Q: What is the target?

A: It is a Fic family protein from Ferrimicrobium, possibly a single domain of it.

Q: And the site?

A: It covers the first helix, the loops on either side and part of a later helix. No binding measurements enter this discussion, and every structure and effect is a prediction.

Q: Here is the target: MIRPSLALIVIINTSVRDPDEFFDDEDDLDRVERVLQASENISDPILLAGLLMSRLARSQAFTEGNKRTALAVAHFVLQANGYDPEIYIPPDDTRISDYLLLAARGDNVEQEIIGVMASNAGALRAGQETSIPRSKRDFGFGSVT

And here is the starting minibinder, the initial incumbent: MSEKEEKKEEKYRKRFEKAMAELMEEVLNNPDLSFEEKKKMVESIRDLLETARKIRNFDFFPDFDILFDLLKDKIKKRDKKKEKKKKK

Here is the predicted structure of the unmutated complex.
């Protein structure tokens, strides 16, 4: 399973911030490392994406862009592991942005975020065999073939 | 074009370049990734950064075609083909 690293998360945060938002000497990258270490035992990419989204936003590790970073990291985890991010996190699903706001305020909303992602995959279930679209279009990068 | 804006842009660029160099080194040297997995990871990182640009509407992204060339044969890495985005 492909996982984000500290360097990737720093690049993502840098990419989502305006240059005039930089007070990078105040970012707390140890918080990012702690979030990554606490999630090392998660082997389901969908679960990992939802957990990282909530925990990165909640960590307030960056002076700016914590919500946007959390969202983009979740996109990475899904996409790199063979899942379509737009199925699980459609760009027009306002529930994700609402939960990200709550996470940034300190709420633990990881179950709610994962629930939204599962609900979005379940909407495809009406026309499919499986509830999670890890199907034919996306091999699934799966750590084992 | 104020001096404050240039200083912030320089901080942004230095942070991006440092983190990108570290990330590419992690990918290239990761013993747990096959060559195909490394290739897909680099492609996924490129796609992700394009998505992050849409989220932020940001124009500073490096040209990832240059980074792909650097993954393999380090062409001109001393001179760095680092150019502002949309460079040739």

Substitutions are always in the binder. What comes of F to L at position 16, I to V at position 45 and R to Y at position 56?

A: Predicted binding is about the same, so the start remains the incumbent. It has no reliable pose for comparing contacts. In the mutant, L16 in helix 1 meets target T14, V45 in helix 2 meets target L8 and F76, and Y56, further along helix 2, finds no steady partner.

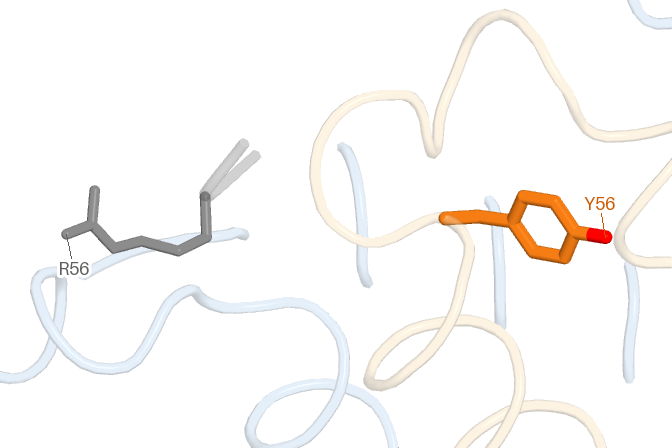
R to Y at position 56, old binder overlaid on the new pose, with the old side chain gray and the new orange; target residues, blue elsewhere, are too distant to draw. The close-ups each come from a single predicted structure, whose polar contacts are dashed; a bond that most other predictions lack is treated as absent in the text.

Q: What about L to V at position 49?

A: Predicted binding is stronger, and this becomes the incumbent. V49, in helix 2, only grazes target I11 and S15. The shorter side chain may let the helix settle closer, but such light contact explains little.

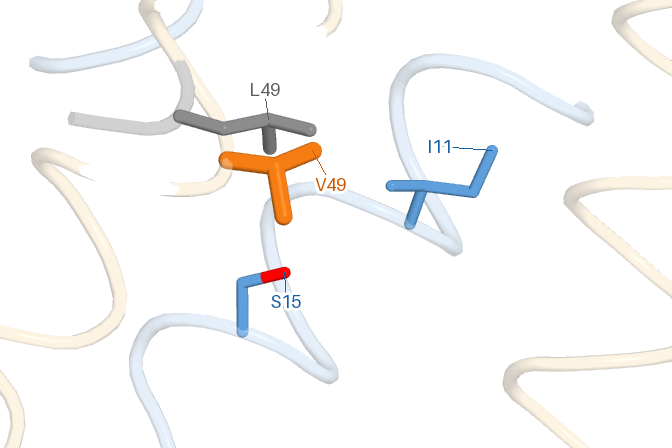
L to V at position 49, with target I11 and S15.

Q: And K to Q at position 40, S to T at position 44 and I to L at position 45?

A: Predicted binding is much stronger, so all three helix 2 substitutions carry forward. K40 hardly reached the target, whereas Q40 packs against target I2 and A80 and hydrogen-bonds to the Q79 backbone. S44 brushed target F76; T44 rests on F76, Q79 and A80. L45 extends its position's contact from target L8 to I11 and I12. Binder E37 and M41 gain packing too, though R56 loses some. Fuller coverage of a hydrophobic surface probably helps, but no single substitution can take the credit.

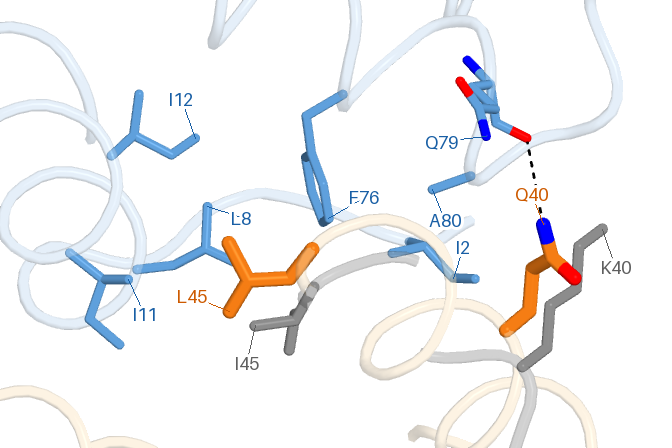
I to L at position 45 and K to Q at position 40, with target I2, L8, I11, I12, F76, Q79 and A80.

Q: What does T to S at position 44 do?

A: It makes predicted binding weaker, so T44 stays. Serine still touches target F76, Q79 and A80, which suggests that threonine's extra methyl group fills the same space more snugly.

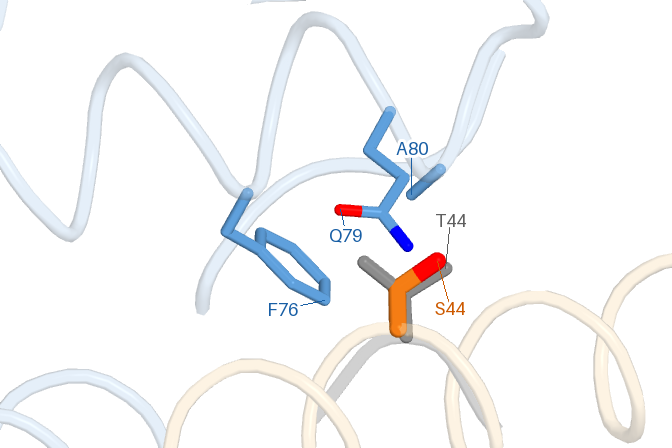
T to S at position 44, with target F76, Q79 and A80.

Q: How about E to Q at position 22, L to V at position 23 and E to P at position 26, in helix 1?

A: The mutant is dropped, with far weaker predicted binding. Position 22 skims target A7 either way, and V23 adds A7 to leucine's contacts with target L8 and I11. P26 loses glutamate's hydrogen bond to target S5, and proline may also distort the helix. The pose shifts, pulling binder E37 and Q40 off target I2.

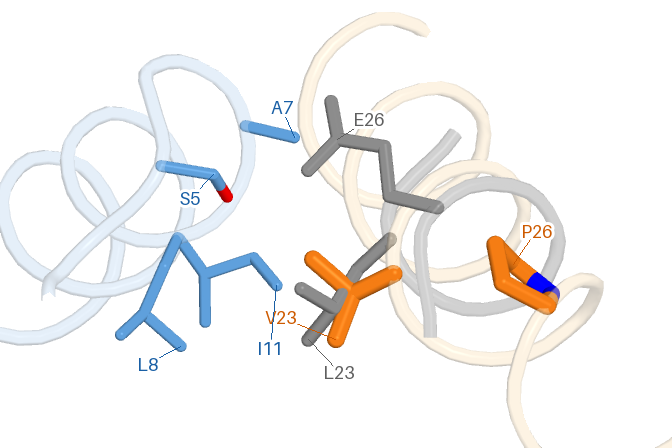
L to V at position 23 and E to P at position 26, with target S5, A7, L8 and I11.

Q: What of K to V at position 7, A to G at position 52 and R to M at position 56?

A: Predicted binding is much weaker, and the incumbent stands. Position 7, in helix 1, has no steady contact either way. G52 loses alanine's packing on target S15 and may loosen helix 2. M56 gives up arginine's hydrogen bond to the target V16 backbone and its salt bridge with D18. Either position could contribute.

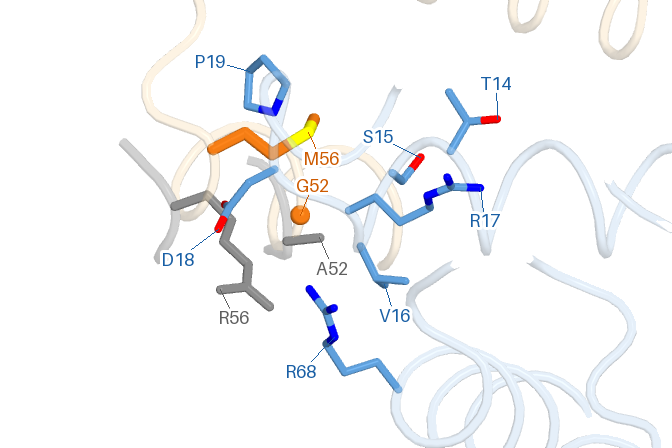
R to M at position 56 and A to G at position 52, with target S15, V16, D18 and R68.

Q: And M to L at position 41, A to L at position 52 and R to L at position 53, in helix 2?

A: These leave predicted binding far weaker, with no dependable pose, and are discarded. In the incumbent, M41 lies against target I2, L8 and F76, A52 touches target S15, and R53 has no steady partner. Branched leucine may fit poorly where flexible methionine does, though that is not isolated.

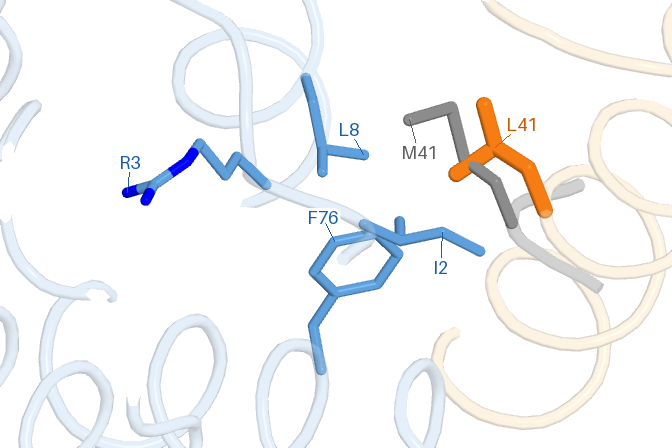
M to L at position 41, with target I2, L8 and F76.

Q: What happens with L to M at position 45, T to Y at position 51 and F to L at position 60?

A: The incumbent stays, since predicted binding is much weaker. No reliable pose emerges. The mutant alters both L45, which covers target L8, I11 and I12, and loop residue F60, which meets target P19. T51, in helix 2, had no steady contact. Hydrophobic character alone is apparently not enough.

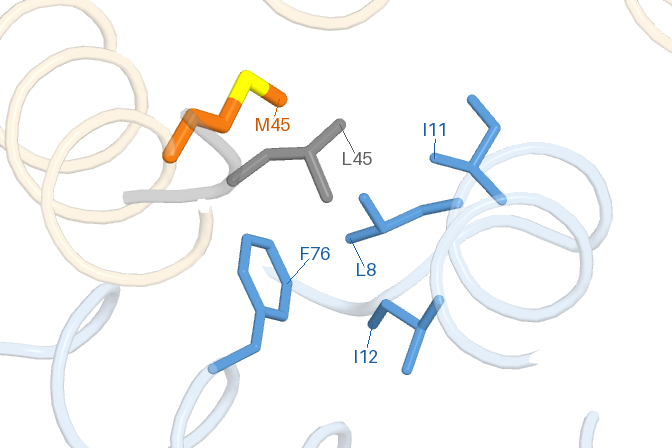
L to M at position 45, with target L8, I11, I12 and F76.

Q: How do Y to R at position 12, E to Q at position 37 and T to I at position 51 fare?

A: Predicted binding is essentially unchanged, so none is kept. In helix 1, Y12 packed on target T14 and F22; R12 keeps F22, adds P19 and hydrogen-bonds to the T14 and R17 backbones. In helix 2, position 37 still meets target I2 and position 51 still lacks a partner. Binder F60 leaves target P19, perhaps offsetting the gains.

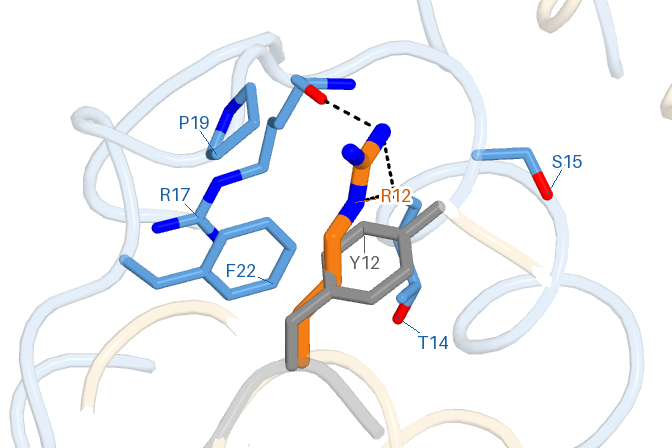
Y to R at position 12, with target T14, R17, P19 and F22.

Q: What about F to V at position 60?

A: Predicted binding is weaker, so F60 remains. Valine loses the ring's packing on target P19, presumably for lack of reach. That may not be the whole explanation, since the previous mutant loses this contact without a net cost.

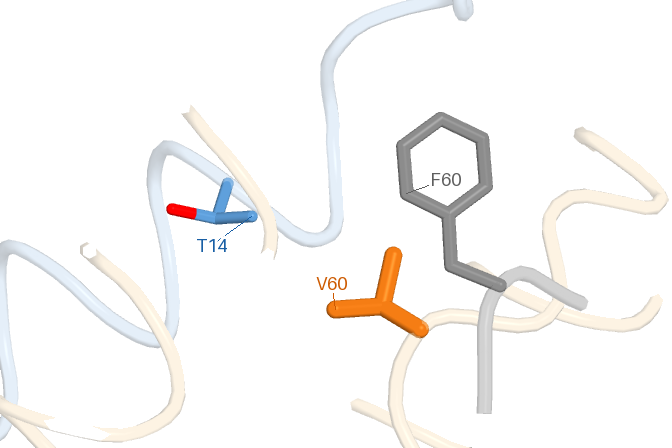
F to V at position 60, old binder overlaid on the new pose, with target T14.

Q: And Y to N at position 12, T to W at position 44 and R to M at position 53?

A: Much weaker predicted binding rules this mutant out, and its pose is uncertain. Asparagine offers less surface than Y12 did to target T14 and F22, and tryptophan may crowd target F76, Q79 and A80, where T44 fits. R53 had no steady contact to lose.

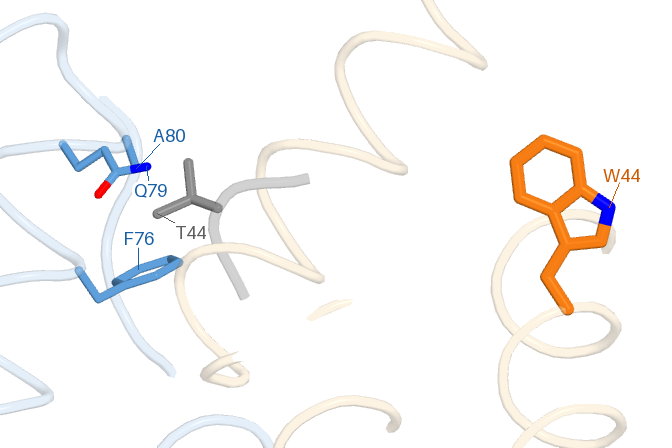
T to W at position 44, overlaid on the earlier pose, with target F76, Q79 and A80.

Q: What of Y to W at position 12, T to F at position 44 and R to Y at position 56?

A: Predicted binding is far weaker here too, with no trustworthy pose, so the incumbent holds. A second large ring at position 44 fits the idea of crowding. However, W12 also enlarges the side chain beside target F22, and Y56 removes the charge that paired with target D18.

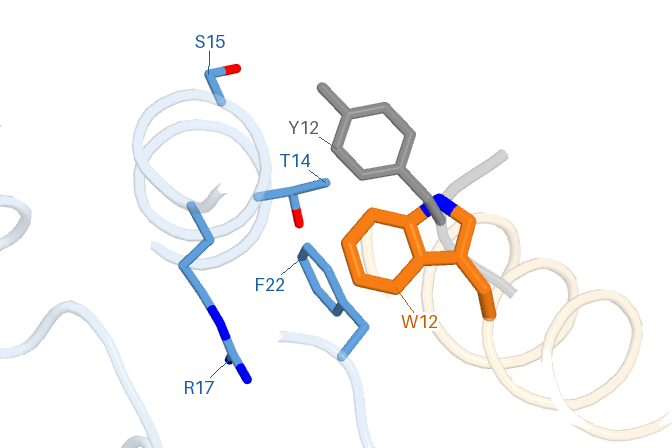
Y to W at position 12, overlaid on the earlier pose, with target T14 and F22.

Q: How about Y to R at position 12, R to L at position 53 and K to E at position 76?

A: This gives stronger predicted binding and a new incumbent. R12 keeps tyrosine's contact with target F22 but not T14. L53 packs on target S15, where arginine had no steady contact. Binder position 76, in helix 3, stays off the interface. Binder K8 and K11 now engage the target loop at D20, F22 and F23, while hydrogen bonds to target Q79 and the F60 contact with target P19 disappear. R12 and L53 each appeared in earlier discarded mutants, so their company seems to matter.

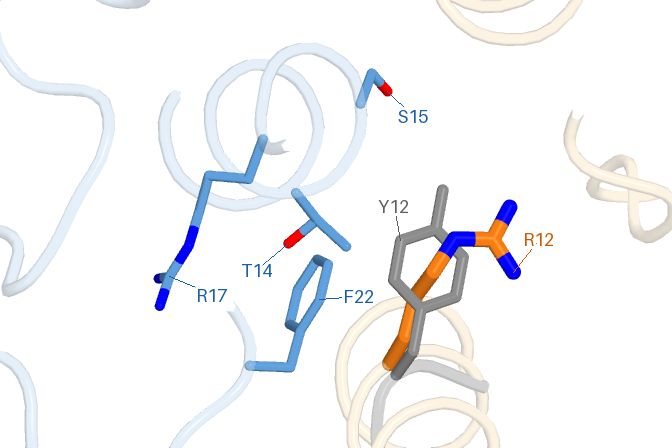
Y to R at position 12, with target T14 and F22.

Q: What comes of F to L at position 16, E to G at position 22 and T to D at position 44?

A: Predicted binding becomes much weaker, the pose is unresolved, and nothing carries forward. F16 had covered target I11, T14 and S15, while E22 only brushed target A7. Glycine may destabilize helix 1, and aspartate would put a charge against target F76, probably an unfavorable setting.

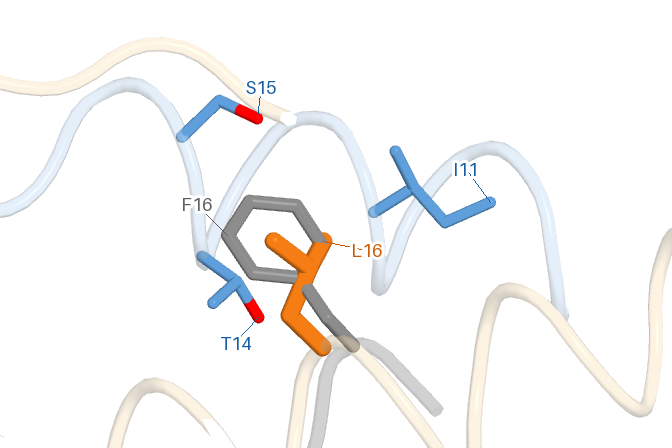
F to L at position 16, with target I11, T14 and S15.

Q: And K to A at position 11, A to L at position 52 and F to I at position 58?

A: There is little difference in predicted binding, so the incumbent stays. In helix 1, A11 loses lysine's packing on target F22 and F23 and its hydrogen bonds to the loop backbone. L52 reaches beyond target S15 to V16, A72 and F141. Loop residue I58 preserves phenylalanine's contact with target P19. Gains and losses may cancel.

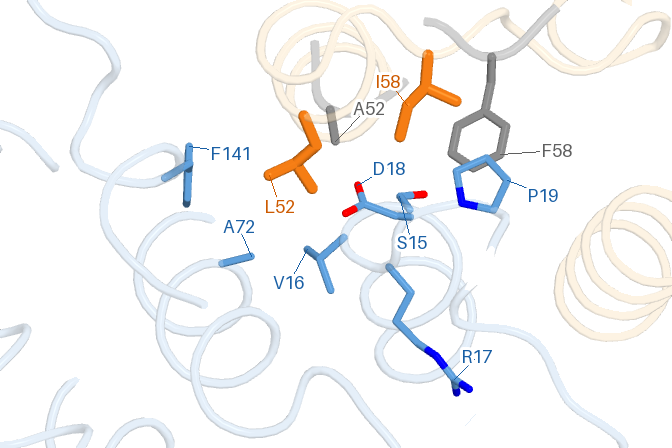
A to L at position 52 and F to I at position 58, with target S15, V16, P19, A72 and F141.

Q: What about K to Y at position 11, V to A at position 49 and F to H at position 58?

A: The mutant is set aside because predicted binding is far weaker. Y11 touches target F22 and D25 but lacks lysine's hydrogen bonds. A49 loses target S15, H58 loses target P19, and the pose shifts. Binder R15 gains a salt bridge to target D25, which apparently cannot compensate.

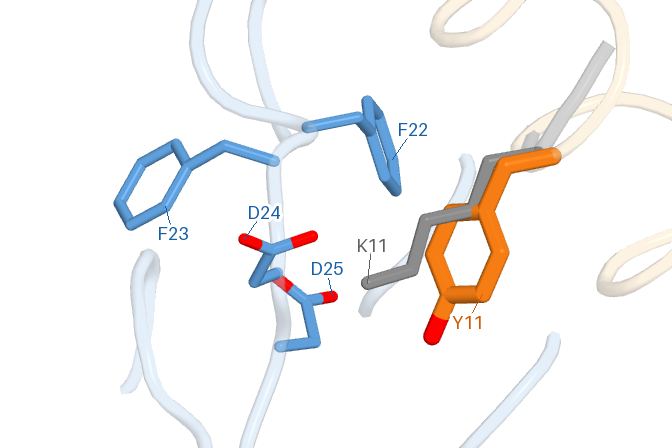
K to Y at position 11, with target F22, F23 and D25.

Q: What does R to Q at position 56 do?

A: Predicted binding barely changes, and R56 is retained. Glutamine hydrogen-bonds to the backbones of target S15 and V16. It gives up the salt bridge with target D18 but avoids the like charge of target R68, so a neutral hydrogen-bond donor seems sufficient.

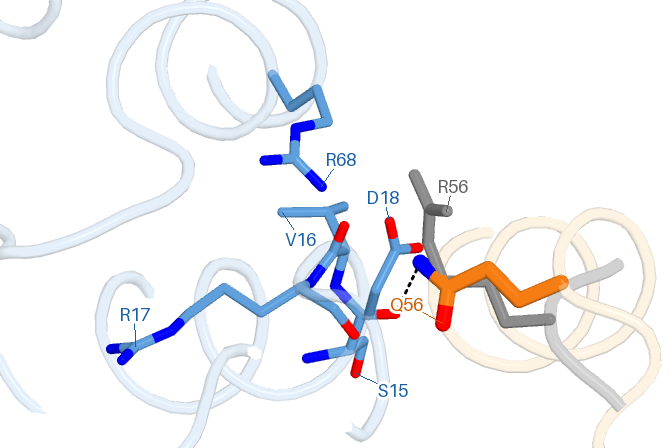
R to Q at position 56, with target S15, V16, D18 and R68.

Q: And F to K at position 16, M to A at position 41 and L to F at position 53?

A: Predicted binding is much weaker, with no credible pose, so these are dropped. Lysine replaces a ring beside target I11, alanine is probably too short to span target I2, L8 and F76, and phenylalanine adds bulk near target S15. Their effects cannot be separated.

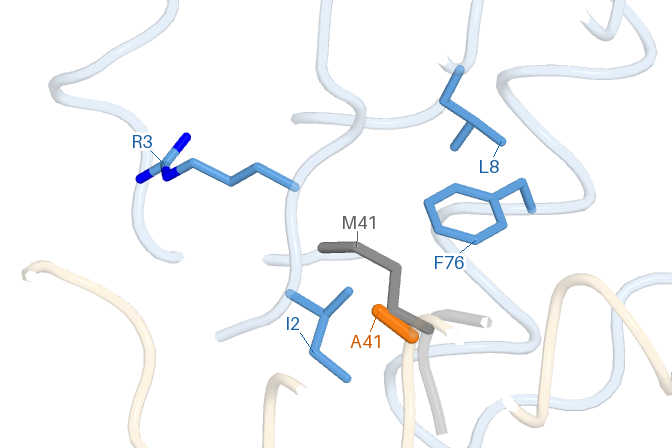
M to A at position 41, with target I2, L8 and F76.

Q: Which design is best overall?

A: The incumbent with R12, Q40, T44, L45, V49, L53 and E76. Its predicted binding is far stronger than the start's, and its modelled interface is confident. Its sequence is: MSEKEEKKEEKRRKRFEKAMAELMEEVLNNPDLSFEEKKQMVETLRDLVETALKIRNFDFFPDFDILFDLLKDKIEKRDKKKEKKKKK

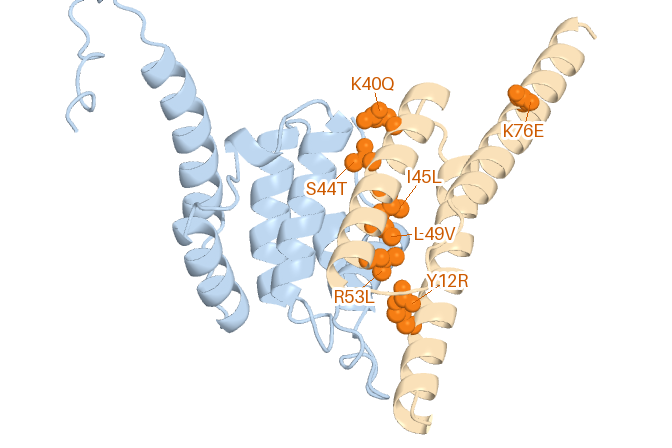
The final complex, with the target pale blue, the binder pale orange and side chains that differ from the start as orange spheres.

Q: What does this target want from a binder?

A: The predictions favor hydrophobic coverage of target I2, L8, I11, I12 and F76, supplied by binder F16, L23, M41, L45 and L48. Single substitutions support threonine over serine at position 44, valine over leucine at 49 and phenylalanine over valine at 60. Around that core, long basic side chains at binder positions 8, 11, 12 and 15 meet the target's first helix and its aromatic, acidic loop. Position 56 suits a hydrogen-bond donor, and 58 a hydrophobic group against target P19.

The predictions disfavor large rings or a negative charge at position 44, replacing M41, and glycine or proline in the binding helices, though those warnings all rest on mutants with several substitutions.